Client: What is the target, and where does the binder sit?

Consultant: It is a DUF559 domain-containing protein, possibly just one domain of it. The site is a helical surface mixing hydrophobic and charged side chains.

Client: Here is the target sequence: MAHSNINPKTRTRAQTLRRELTKAEQEMWDLLRDFRPRGARFRRETPIGPYIADFAWLSAKIIIEVDGHSHETNDGRRHDKQRDAWLRSQGFKVLRFDNDQVLDNSDYIFITLEAAISRFLKSEGATP

And here is the starting nanobody: QVQLVESGGGLVQPGRSLRLSCAASGYTSSIHYMAWYRQAPGKQRELVASILKHGTTEYADSVKGRFTISRDNGKNTVYLQMNSLKPEDTAVYYCNVLIGLYWGQGTQVTVSS

Consultant: I number each chain sequentially, without an antibody numbering scheme. All structures and binding effects here come from computation, not measurement.

Client: Real talk, is L101D in the binder's CDR3 bad news for binding?

Consultant: No, the prediction is neutral. Aspartate rests against target P37 as leucine does, though binder L98 loses contact with target D34. The starting design remains the working design.

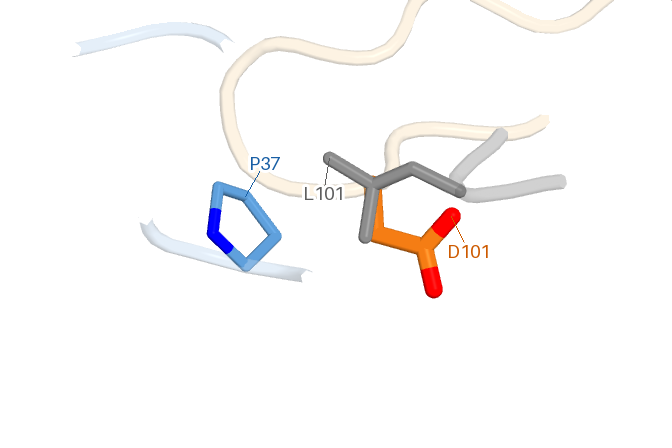
L101D beside target P37, with the old side chain gray, the new one orange and target residues blue. Here and below, any dashes link polar atoms that lie close in one sampled model; a bond that most other predictions lack is treated as absent in the text.

Client: Is the L52K variant, in CDR2, predicted to bind more strongly?

Consultant: No, it appears to bind far more weakly. Leucine lies against target D107, F110 and I111, while the lysine variant has no reliable pose. A charge probably suits this largely hydrophobic spot poorly.

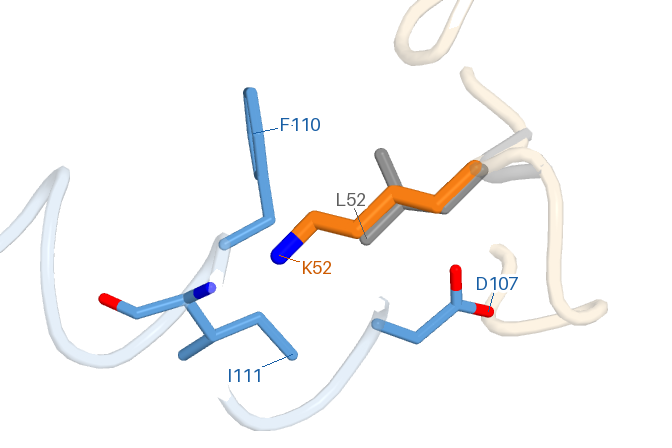
L52K laid onto the earlier design's pose, with target D107, F110 and I111.

Client: Does K53L, next door, make the association less stable?

Consultant: No, predicted stability is about the same. Lysine hydrogen-bonds to target D107 through the backbone, whereas leucine only grazes it. The positive charge seems dispensable, but with no gain, K53 stays.

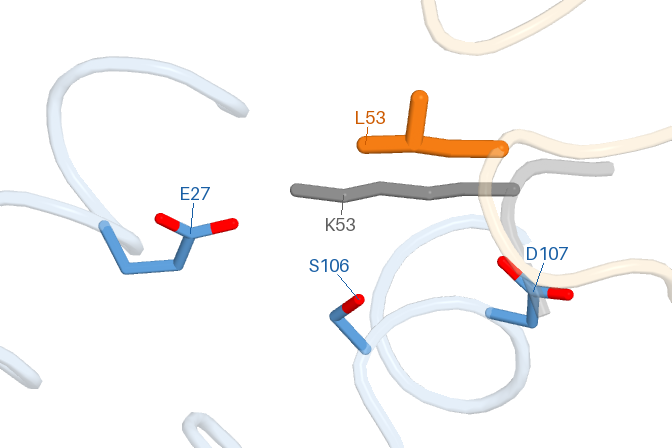
K53L with target E27, S106 and D107.

Client: Is L52S bad news for binding?

Consultant: Yes, predicted binding suffers badly, and the pose is again uncertain. Small, polar serine presumably cannot cover target F110 and I111 as leucine does.

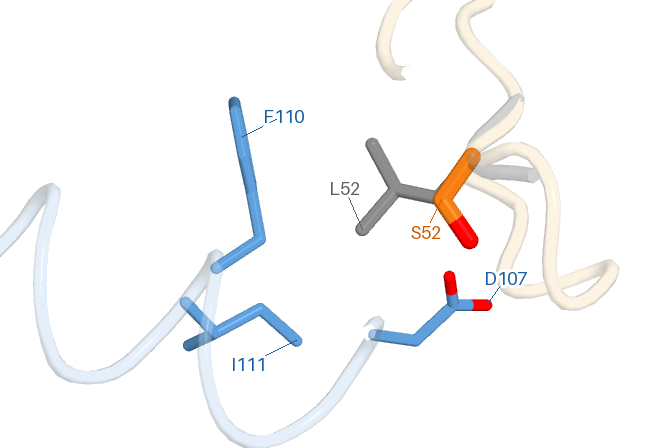
L52S laid onto the earlier design's pose, with target D107, F110 and I111.

Client: Is the L52W variant expected to bind more strongly?

Consultant: No, it appears far weaker, with no dependable pose to inspect. Tryptophan is hydrophobic but bulky, so the three replacements together suggest that this spot needs leucine's size and shape as well as its greasiness.

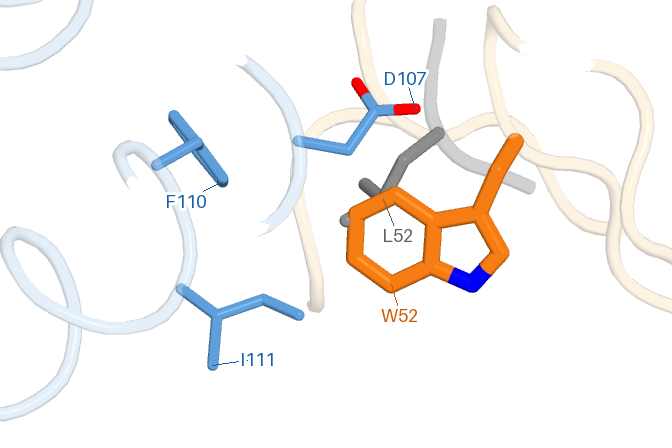
L52W with target D107, F110 and I111.

Client: Does T56N, also in CDR2, destabilize the association?

Consultant: Yes, it is predicted to become less stable. Both residues touch target D107 and hydrogen-bond to it through backbone and side chain, so the contacts don't explain the drop.

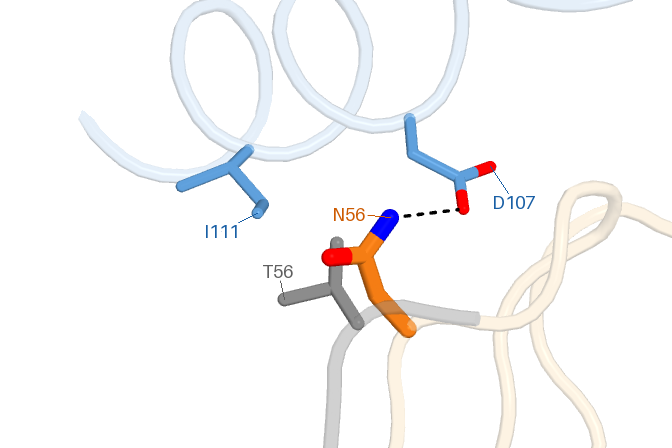
T56N with target D107 and I111.

Client: What about H54R in the same loop, is that bad news?

Consultant: No, good news: predicted binding rises. Arginine gives up histidine's hydrogen bond to target S106 but keeps the backbone bond and packing with D107. Its positive charge may suit the acidic surroundings of target D104 and D107, although no salt bridge appears. H54R joins the working design.

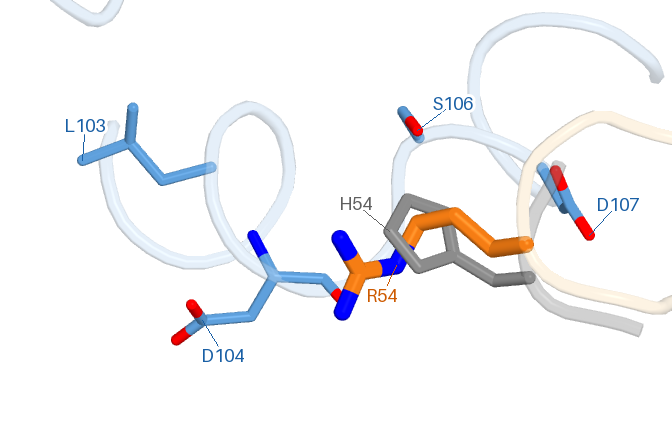
H54R with target L103, D104, S106 and D107.

Client: With R54 in place, is the T56N variant predicted to bind more strongly?

Consultant: No, it again appears weaker. This time asparagine loses the side-chain hydrogen bond to target D107, keeping the backbone bond and packing. Since it also fares worse with that bond intact, the loss is unlikely to be the whole reason.

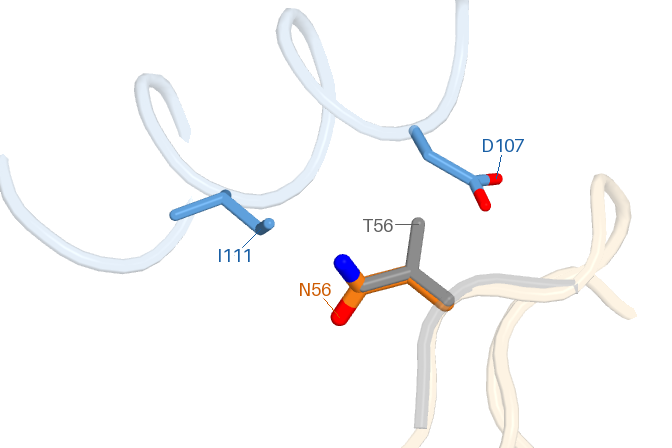
T56N in the R54 design, with target D107 and I111.

Client: Does H32R, in CDR1, make the association less stable?

Consultant: Yes, modelled stability falls. Histidine nestles against target L31, S106 and F110, with a hydrogen bond to D107 and a backbone bond to D34. Arginine still touches L31 and F110, packs against D34 and forms salt bridges with target E27 and D34, but loses both hydrogen bonds and the S106 contact. The new charge pairs apparently don't compensate.

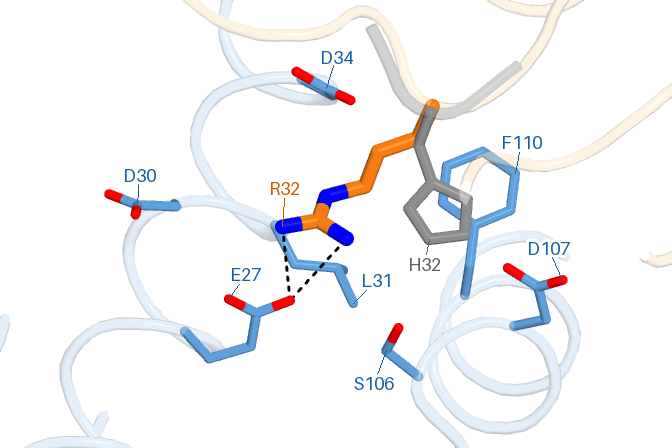
H32R with target E27, D30, L31, D34, S106, D107 and F110.

Client: Back in CDR3, is L101V bad news for binding?

Consultant: No, binding is predicted to improve. Leucine touches target P37, while valine touches both P37 and R38. The compact, branched side chain may settle more closely against this part of the helix. The working design now carries H54R/L101V.

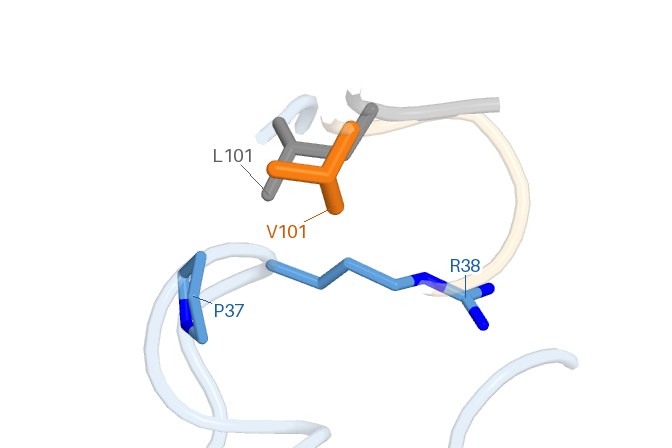
L101V with target P37 and R38.

Client: Is the G55A variant, in CDR2, predicted to bind more strongly?

Consultant: No, it appears comparable. The backbone hydrogen bond to target D107 survives, and binder Y27 picks up contact with target D34. The loop seems to tolerate a methyl group without benefiting, so G55 stays.

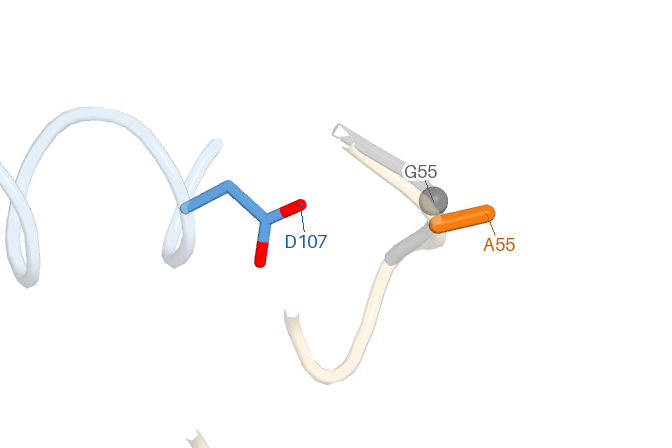
G55A with target D107.

Client: Does R54N make the association less stable?

Consultant: Yes, far less stable in the prediction. In the working design, arginine reaches the backbone of target D104 with a hydrogen bond. Asparagine trades that for a side-chain bond to D107. Meanwhile, binder H32 switches its hydrogen bond from target D107 to S106, binder G55 loses its backbone bond to D107, and binder L52 leaves target F110. The shorter, neutral residue seems to unsettle the surrounding network.

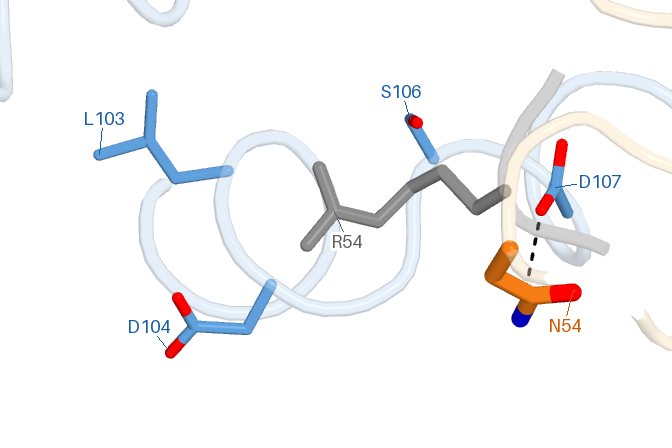
R54N with target L103, D104, S106 and D107.

Client: And H32K, is that bad news?

Consultant: Yes, predicted binding suffers. Lysine forms a salt bridge with target E27 and keeps L31 and F110, but loses histidine's hydrogen bonds and S106 contact. Binder I99 also separates from target E114, and binder V101 from target R38. As with arginine, pairing charges looks like a poor trade.

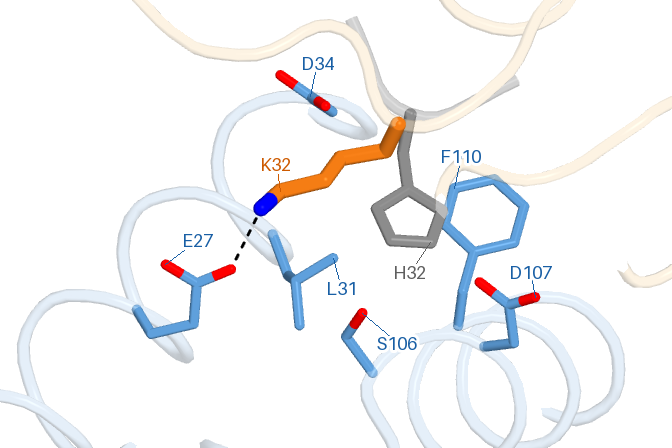
H32K with target E27, L31, D34, S106, D107 and F110.

Client: Is the H32L variant expected to bind more strongly?

Consultant: No, it appears to bind more weakly. Leucine retains only the packing against target L31 and F110. All three replacements lose the bonds to D34 and D107 and the S106 contact, which suggests that histidine's value lies in combining packing with hydrogen bonding.

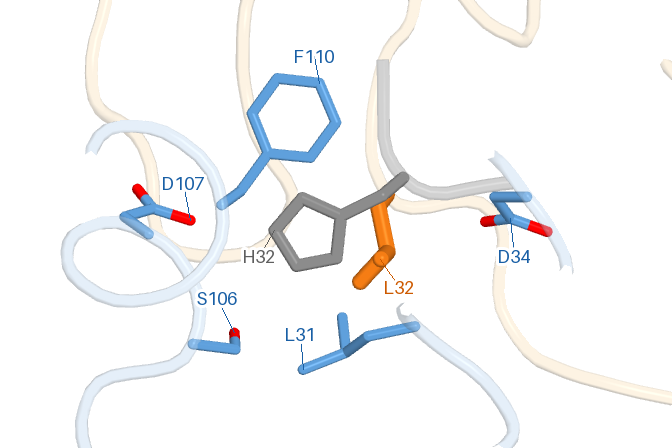
H32L with target L31, D34, S106, D107 and F110.

Client: Does L98T, in CDR3, make the association less stable?

Consultant: No, computed stability is about the same. Leucine contacts target D34, whereas threonine meets P37 and R38. Binder framework residues R45 and Y94 also touch P128 at the target's very end. These different contacts bring no clear advantage, so L98 stays.

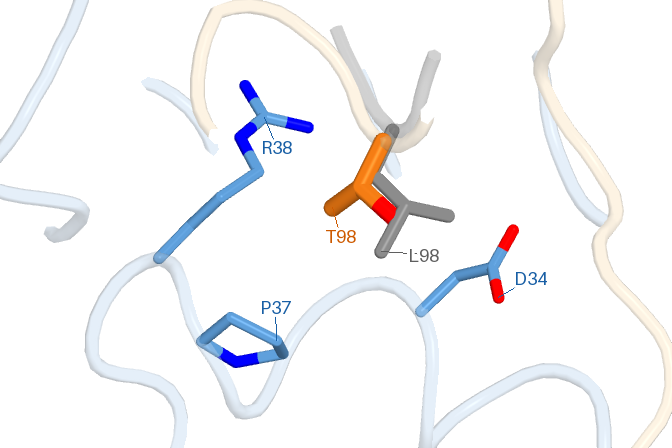
L98T with target D34, P37 and R38.

Client: Real talk, is T56Y bad news for binding?

Consultant: No, it is predicted to be neutral. Tyrosine loses threonine's side-chain hydrogen bond to target D107, keeps the backbone bond and packing, and adds contact with I111. That hydrophobic contact, which asparagine lacks, may offset the loss. T56 stays.

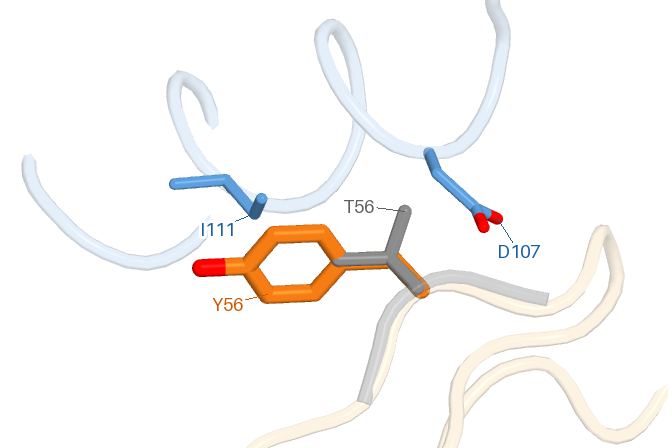
T56Y with target D107 and I111.

Client: Is the I31S variant, in CDR1, predicted to bind more strongly?

Consultant: No, it appears comparable. Either side chain only brushes target D34, which probably explains why the change in size and polarity matters so little. I31 stays.

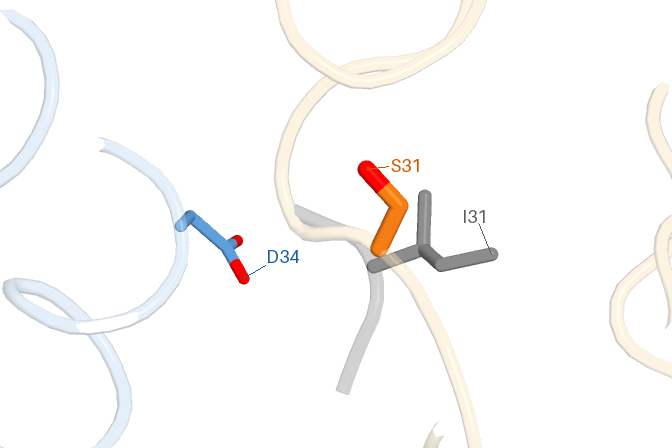
I31S with target D34.

Client: Which design comes out best overall?

Consultant: H54R/L101V, which is predicted to bind better than the start, with moderate confidence in its modelled interface. Its sequence is: QVQLVESGGGLVQPGRSLRLSCAASGYTSSIHYMAWYRQAPGKQRELVASILKRGTTEYADSVKGRFTISRDNGKNTVYLQMNSLKPEDTAVYYCNVLIGVYWGQGTQVTVSS

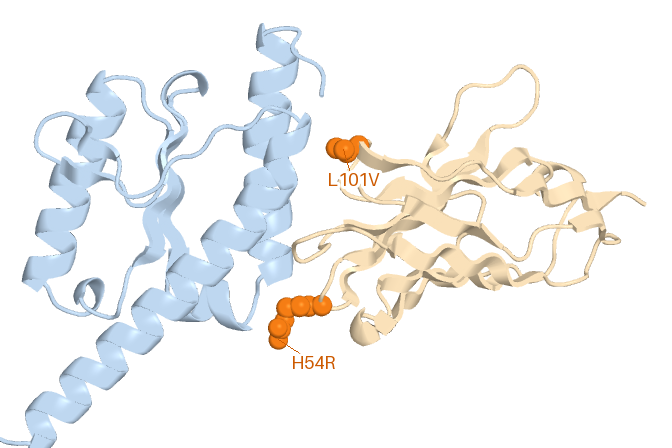
The final complex, with the target pale blue, the binder pale orange and the side chains that differ from the start as orange spheres.

Client: So what does this target want from a binder?

Consultant: The predictions favor a binder built around target D107 and the hydrophobic patch at F110 and I111. The backbone of binder residues 54 to 56 hydrogen-bonds to D107, while binder L52 covers the patch and Y33 and I99 add packing against F110.

On the binder, they favor a medium-sized hydrophobic leucine at 52, a histidine that both packs and hydrogen-bonds at 32, and a long, positive arginine at 54 that can reach target D104. Position 56 does well with threonine or tyrosine, and 101 with a compact valine against target P37 and R38. Positions 31, 53, 55 and 98 tolerate the one replacement tried at each.

The predictions argue against charged, tiny or bulky residues at 52, asparagine at 54 or 56, and giving up H32 for salt bridges or hydrophobic packing alone.